# Mutating a nanobody against a DUF5675 domain-containing protein

The target, a DUF5675 domain-containing protein: MELTLKRIARRDNYTIGRLEADGEYVCDTLEPTWRDIGRGRPGRKVPGRTAIPEGRYPVVITYSPRFKKWLPLLLHVPMFEGIRIHAGNTAEDTAGCILVGENLKPGMVLNSNAWVHRLKQKIVAAKERGEGVWISIDNG

The starting nanobody (VHH): DVQLQESGGGLVQAGGSLRLSCAASGSTLSKILAGWWRQAPGKEREFVARIYNGDFTSLADSVKGRFTISIDSAENTLALQMNRLKPEDTAVYYCFAYNSRDYWGQGTQVTVSS

Predicted complex (target, then binder):
């Protein structure tokens, strides 16, 4: 299964995206501020306030002691550790993780817990079919 | 490319009803994210309603119970049925769709008089 996060709006304090699974829209995303921080790029990471670099990352479901839940985890994210997809409403609810939901208000995603649950079901179903799960992060 | 054309705007008395339509070409509305946003004079554009995967709907709290969003698959049109209209509903209403990128219509004026 190929997840694609297309970042459609990059603002001073947050980044809005659309998440697709195998080319079909799933939900909206919210991340911290985008900074041009990939290898050889001019940007600088601001700890706790920076969206992860563009790239293609493996996704696994692991237990999060912080959230006391089994959540998606992105592997091999440069300059970041512990990047998950989890519930939250604003950029203040993430230090680099990807929040999912419905972007119905500026700078927010709503109904986030329900969308985390639905996304987890899609990832688990793909893994049960013997598929790898990957996420590609694109700047639109 | 998706192209969107709104219709059905106009002047209506408070308590009345209007039905907006959005004709789409270049994509099948029941297979993508589509919806309505509005912009009142001096305000930012705000969410009204959206539908995706043919059946999953979301409405703004201010319009729940009064507005209904639907797709006519045969006509490939997005509709917004607006009942019990209030002066606060006065705005330009924009059709939108997402298909790999966001697409917007030109907007249709809705004016609700007191």
């Amino acid at each position: 299964m190929e997840l694609t996060l297309k970042r459609i709006a990059r603002r001073d304090n947050y980044t809005i995206g659309r998440l697709e699974a195998d080319g079909e829209y799933v939900c909206d995303t919210l991340e911290p501020t985008w900074r041009d921080i990939g290898r050889g790029r001019p940007g600088r990471k601001v700890p706790g306030r920076t969206a992860i670099p563009e790239g293609r990352y493996p996704v696994v479901i692991t237990y999060s002691p912080r959230f006391k839940k089994w959540l998606p985890l992105l592997l091999h994210v440069p300059m970041f550790e512990g990047i998950r997809i989890h519930a939250g409403n604003t950029a203040e609810d993430t230090a680099g993780c990807i929040l999912v939901g419905e972007n119905l208000k500026p700078g927010m995603v709503l109904n986030s817990n329900a969308w985390v649950h639905r996304l987890k079901q899609k990832i688990v179903a793909a893994k049960e079919r013997g598929e790898g799960v990957w996420i590609s992060i694109d700047n639109g | 490319d998706v192209q969107l054309q709104e219709s059905g705007g106009g002047l209506v008395q408070a308590g009345g009803s209007l039905r907006l339509s959005c004709a789409a070409s270049g994509s099948t509305l029941s297979k993508i994210l589509a919806g309505w946003w509005r912009q009142a004079p001096g305000k930012e554009r705000e969410f009204v309603a959206r539908i995706y995967n043919g059946d999953f709907t979301s409405l703004a709290d201010s319009v729940k119970g009064r507005f209904t969003i639907s797709i006519d698959s045969a006509e490939n049109t997005l509709a917004l049925q607006m009942n019990r209209l209030k002066p606060e509903d006065t705005a330009v209403y924009y059709c939108f769709a997402y298909n790999s990128r966001d697409y917007w219509g030109q907007g249709t004026q809705v004016t609700v008089s007191s």

The site on the target includes strand residues Lys6, Ile8, Arg18, Glu20, Tyr25, Val26, Asp28 and Glu102, with Leu104 in a loop and Trp115 in a helix. The binder meets this mix of charged and nonpolar groups mainly through its three complementarity-determining regions (CDRs). Numbering runs sequentially along each chain and follows no antibody scheme. All structures and effects on binding are a prediction model's estimates, presumably reasonable but never measured.

1. What does Asp102Glu, in the binder's CDR3, do? The modelled interaction gets much weaker. Asp102 forms a salt bridge with target Arg18, whereas the candidate cannot be placed reliably on the target. Glutamate keeps the charge but adds a methylene group, which suggests that side-chain length matters here.

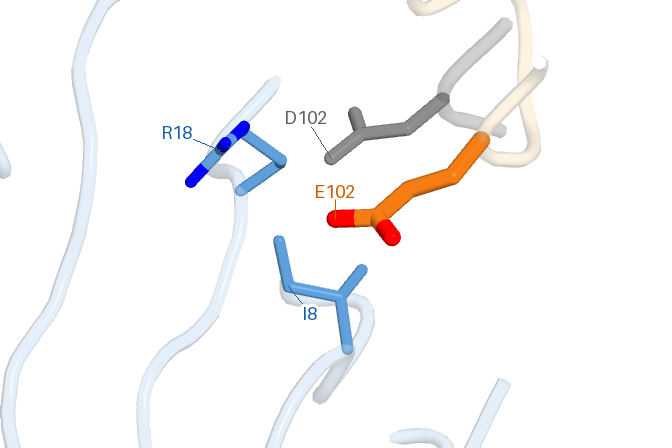
Asp102Glu near target Ile8 and Arg18, with the old side chain in gray, the new one in orange and target residues in blue. Only one of the repeated predictions is pictured each time, with dashes for its possible hydrogen bonds; the text counts only contacts that most of the models share.

2. How does Ser58Asp in CDR2 fare? The calculation strongly disfavors it. Serine hydrogen-bonds to target Glu102, and with aspartate no dependable binding arrangement emerges. Replacing a hydroxyl donor with a carboxylate probably puts two repelling negative charges together.

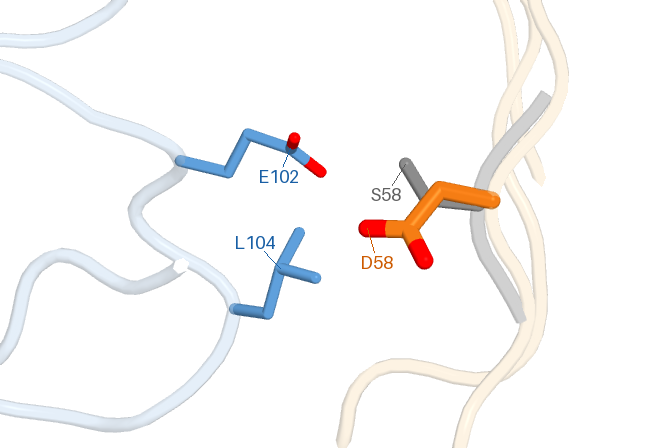
Ser58Asp, laid onto the earlier design's pose, with target Glu102 and Leu104.

3. What if Arg50Tyr and Tyr52Leu in CDR2 join Ser100Asn in CDR3? This candidate comes out far behind in the prediction, with its placement uncertain. In the starting design, Arg50 forms a salt bridge with target Asp28, hydrogen-bonds to target Tyr25 and lies against target Glu102 and Leu104, though it is also near the like charge of target Arg18. Binder Tyr52 rests on target Tyr25 and Trp115, while Ser100 only grazes target Lys6 and Glu20. Losing arginine's network is a plausible cause, but the mutations cannot be judged separately.

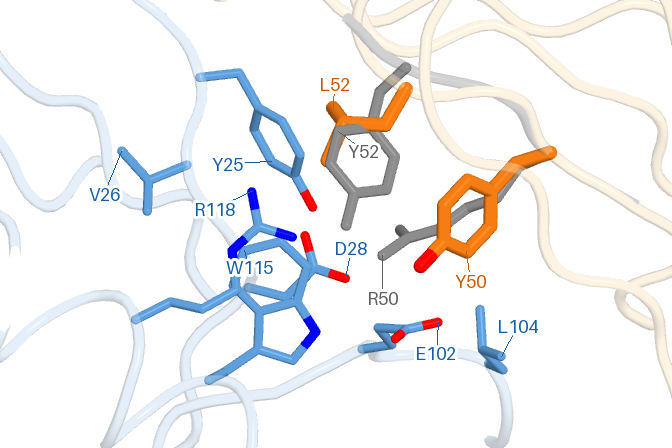
Arg50Tyr and Tyr52Leu, superimposed on the earlier pose, with target residues including Tyr25, Asp28 and Trp115.

4. Where do Tyr52Pro, Ser58Phe and Asp102Asn leave the binder? It is far inferior by the score, and no convincing complex is predicted. The mutations remove the ring against target Tyr25 and Trp115, the hydroxyl bonded to target Glu102 and the charge paired with target Arg18. Any of these losses could contribute.

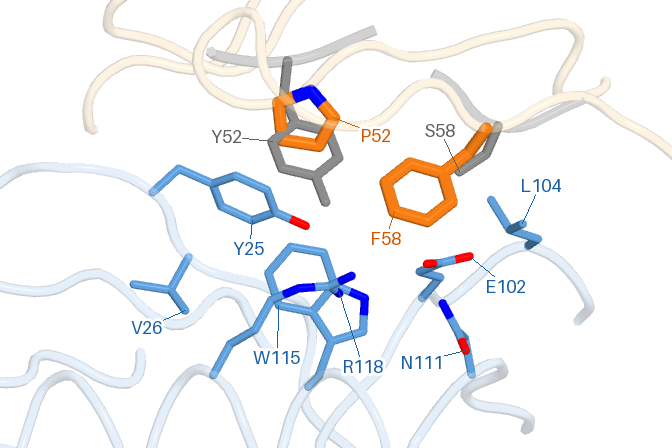
Ser58Phe and Tyr52Pro among target residues including Tyr25, Glu102, Leu104 and Trp115.

5. What follows from Tyr98His in CDR3? The modelled interaction weakens sharply. Tyr98 lies against target Arg18 and Tyr25 and hydrogen-bonds to target Glu20, while the histidine candidate has no well-defined position. The smaller, more polar ring probably fills this space less well.

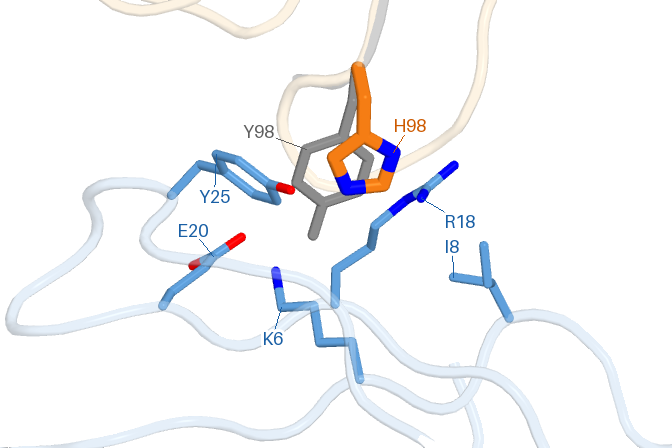
Tyr98His, overlaid on the earlier pose, with target residues including Arg18, Glu20 and Tyr25.

6. How does Asp102Thr compare with the starting design? It falls far behind in the prediction, with no trustworthy pose. Threonine is short but neutral, so it cannot keep the salt bridge to target Arg18. Taken with the glutamate result, this suggests that the position needs both aspartate's charge and its length.

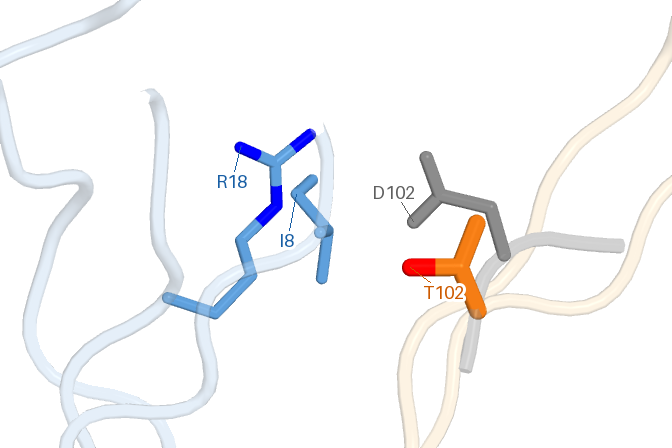
Asp102Thr beside target Ile8 and Arg18.

7. What happens when Leu33Ala in CDR1 accompanies Tyr98Phe and Asp102Leu? The set is heavily disfavored by the calculation, so the starting design remains the best design so far. Alanine shortens the side chain touching target Tyr25, phenylalanine lacks the hydroxyl bonded to target Glu20, and leucine has no charge for target Arg18. The new complex is too uncertain to read, and no single mutation can be blamed.

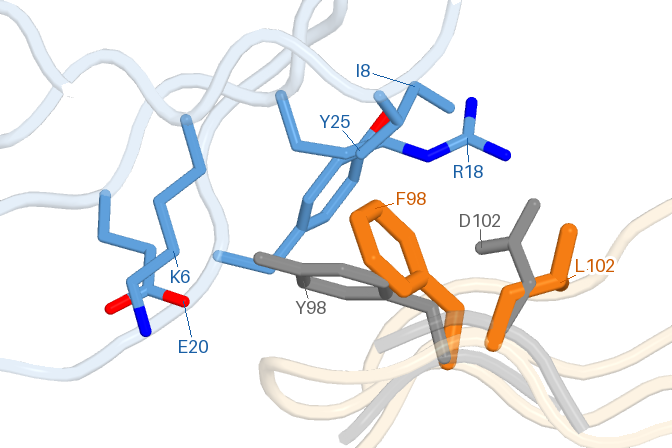
Tyr98Phe and Asp102Leu, placed on the earlier pose, with target residues including Arg18, Glu20 and Tyr25.

8. What does Tyr52His do in CDR2? The modelled interaction gets stronger. Histidine retains the packing against target Tyr25 and Trp115 and adds contact with target Val26. Its compact ring may settle more closely against this strand. The mutation is carried forward in the best design so far.

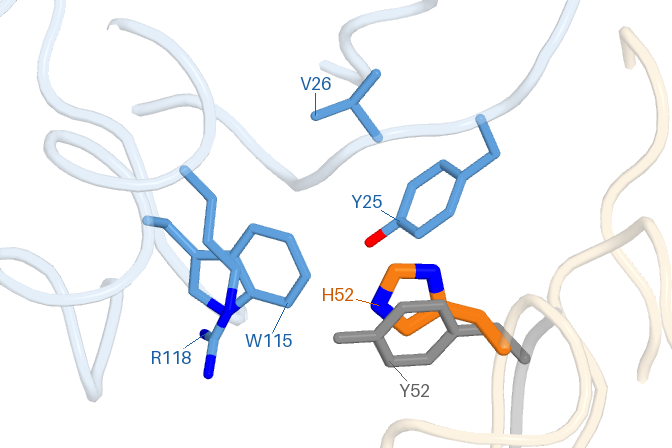
Tyr52His with target Tyr25, Val26, Trp115 and Arg118.

9. How does Phe56Arg, also in CDR2, fare? It comes out about level in the prediction and is not kept. Phenylalanine lies against target Trp115 and Arg118. Arginine gives up that packing and brings a like charge near Arg118, and binder Ser58 loses its hydrogen bond to target Glu102. These contacts do not explain why the cost is negligible.

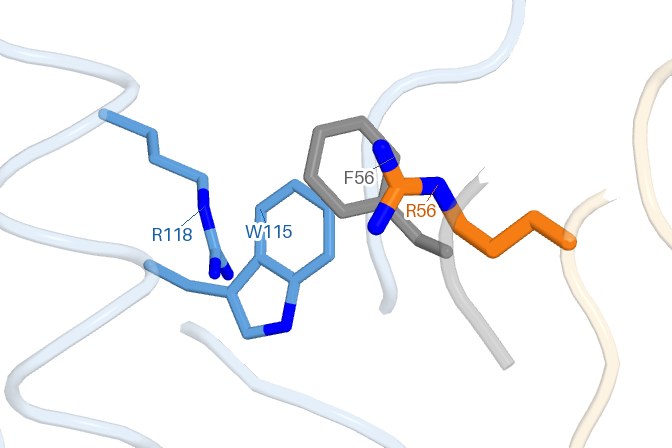
Phe56Arg beside target Trp115 and Arg118.

10. And Phe56Trp? By the score it is essentially tied with the best design so far, so Phe56 stays. Tryptophan preserves the packing on target Trp115 and Arg118 and hydrogen-bonds to target Glu102, which also gains a salt bridge with binder Arg50. The cost of stripping water from these polar groups may offset their new bonds.

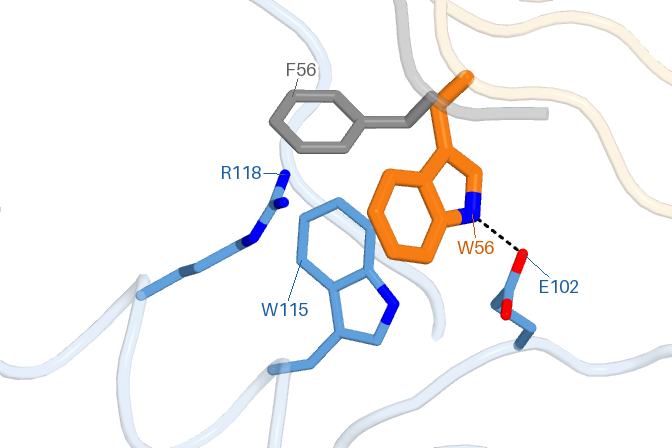
Phe56Trp with target Glu102, Trp115 and Arg118.

11. What is the effect of Leu33Ile in CDR1? The calculation disfavors it by a wide margin. Leucine rests against target Tyr25, but its isomer leaves the binder without a reliable placement. Isoleucine branches closer to the backbone, so shape appears to matter beyond hydrophobicity alone.

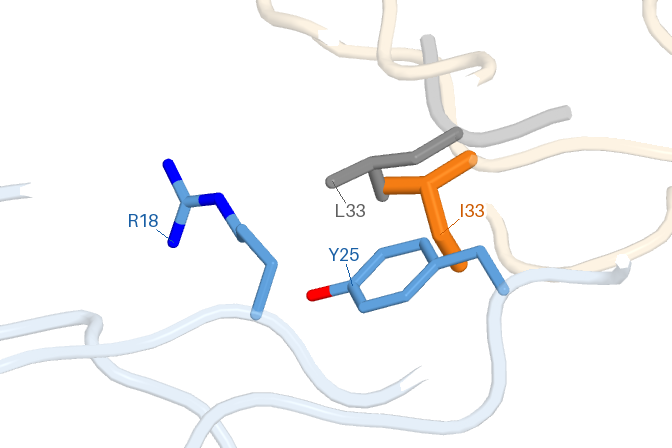
Leu33Ile next to target Arg18 and Tyr25.

12. Where do Leu33Arg, Arg50Gly and Asp102Thr lead together? The modelled interaction becomes far weaker, and the binding arrangement is unresolved. A charged side chain replaces the nonpolar one against target Tyr25, and the salt-bridge partners of target Asp28 and Arg18 both disappear. Asp102Thr is damaging alone in candidate 6, so this says little about the other two.

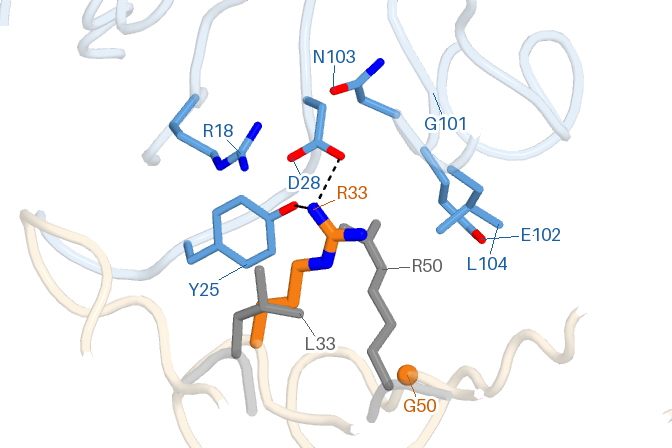
Leu33Arg and Arg50Gly with target residues including Arg18, Tyr25, Asp28 and Leu104.

13. What about Asp102Tyr? This candidate is greatly inferior by the score and yields no credible pose. A bulky neutral ring replaces the carboxylate paired with target Arg18, which again points to a need for a short acidic side chain.

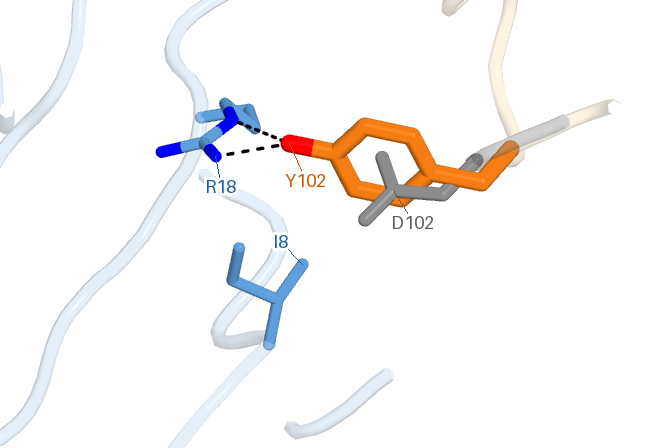
Asp102Tyr alongside target Ile8 and Arg18.

14. What results from Asp55Gly in CDR2 with Tyr98Phe and Asn99Lys in CDR3? The candidate comes out ahead in the prediction and becomes the best design so far, with all three carried forward. Phe98 loses tyrosine's hydrogen bond to target Glu20, keeps the packing against target Arg18, Glu20 and Tyr25, and adds target Lys6. Binder positions 55 and 99 make no consistent target contact before or after. Elsewhere, binder His52 and Asn53 gain hydrogen bonds to the backbones of target Val26 and Tyr25, respectively. Binder Leu33 now reaches target Arg18, while Arg50 stops packing against target Glu102. The interface may have resettled, but the gain cannot be assigned to one mutation.

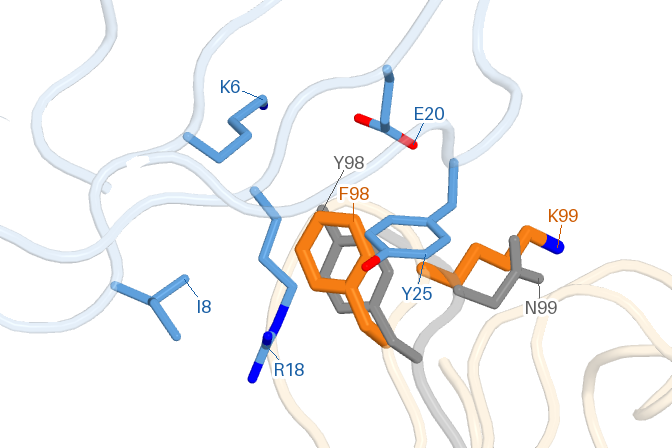
Tyr98Phe and Asn99Lys with target Lys6, Ile8, Arg18, Glu20 and Tyr25.

15. How does the binder respond to Ser100Val in CDR3? Its modelled interaction gets much weaker. Both side chains only brush target Lys6 and Glu20, although binder Asp102 loses its packing against target Ile8. Branched valine might alter the loop's shape, but the contacts hardly account for so large a drop.

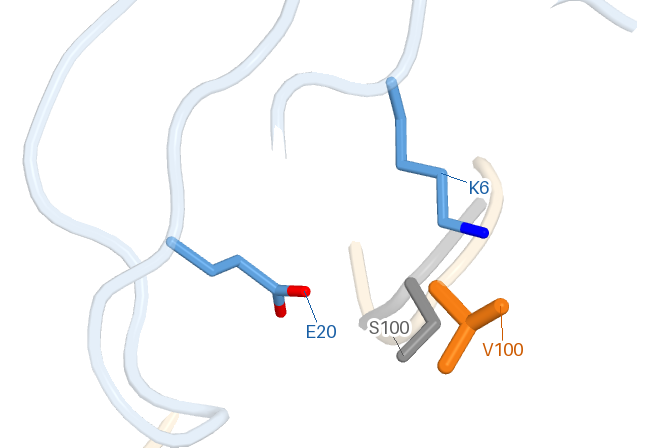
Ser100Val near target Lys6 and Glu20.

16. What do Leu33Trp, Phe98Asp and Ser100Tyr do in combination? They are strongly disfavored by the calculation and are not kept. Binder Leu33 and Phe98 both lie against target Arg18 and Tyr25, while Ser100 skims target Lys6 and Glu20. The candidate has no settled pose. Its larger rings may crowd the interface, and Asp98 may repel target Glu20, but these effects are not isolated.

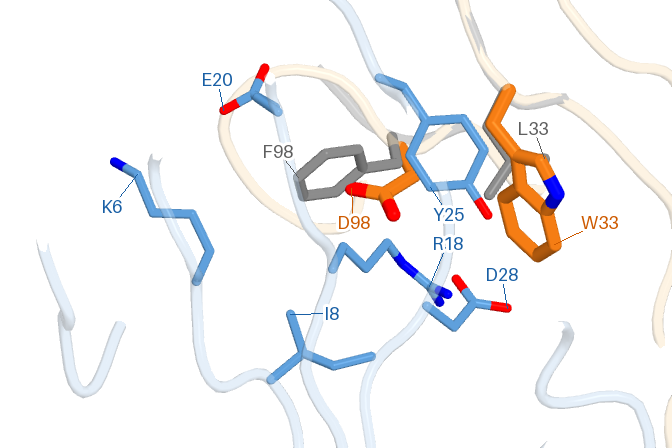
Phe98Asp and Leu33Trp, laid over the earlier pose, with target residues including Arg18, Glu20 and Tyr25.

The best design overall is candidate 14, which carries Tyr52His, Asp55Gly, Tyr98Phe and Asn99Lys. It finishes far ahead of the starting design in the prediction, and its interface is modelled with confidence.

Its sequence: DVQLQESGGGLVQAGGSLRLSCAASGSTLSKILAGWWRQAPGKEREFVARIHNGGFTSLADSVKGRFTISIDSAENTLALQMNRLKPEDTAVYYCFAFKSRDYWGQGTQVTVSS

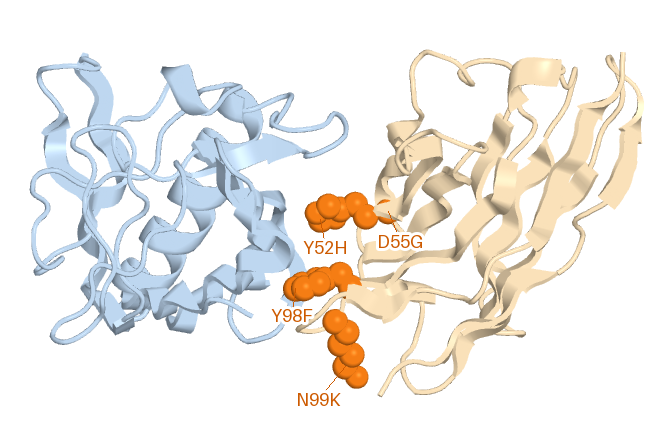
The whole final complex, with the target in pale blue, the binder in pale orange and the side chains that differ from the start as orange spheres.

The predictions favor a binder that covers target Arg18 and Tyr25 with well-fitted nonpolar groups: leucine at 33 and a six-membered aromatic ring at 98, whose hydroxyl appears dispensable. They favor aspartate at 102 to pair with target Arg18, and histidine at 52 against target Tyr25, Val26 and Trp115. The best design also keeps Arg50 paired with target Asp28, Ser58 bonded to target Glu102 and framework Phe47 against target Leu104, although Arg50 is mutated only in combinations and Phe47 is untested. Binder position 56 accepts phenylalanine, tryptophan or arginine about equally.

The changes to avoid in the binder, according to the predictions, are a longer or neutral residue at 102, isoleucine at 33, histidine at 98, aspartate at 58 and valine at 100. Even substitutions that look conservative can carry a large computed cost at this site.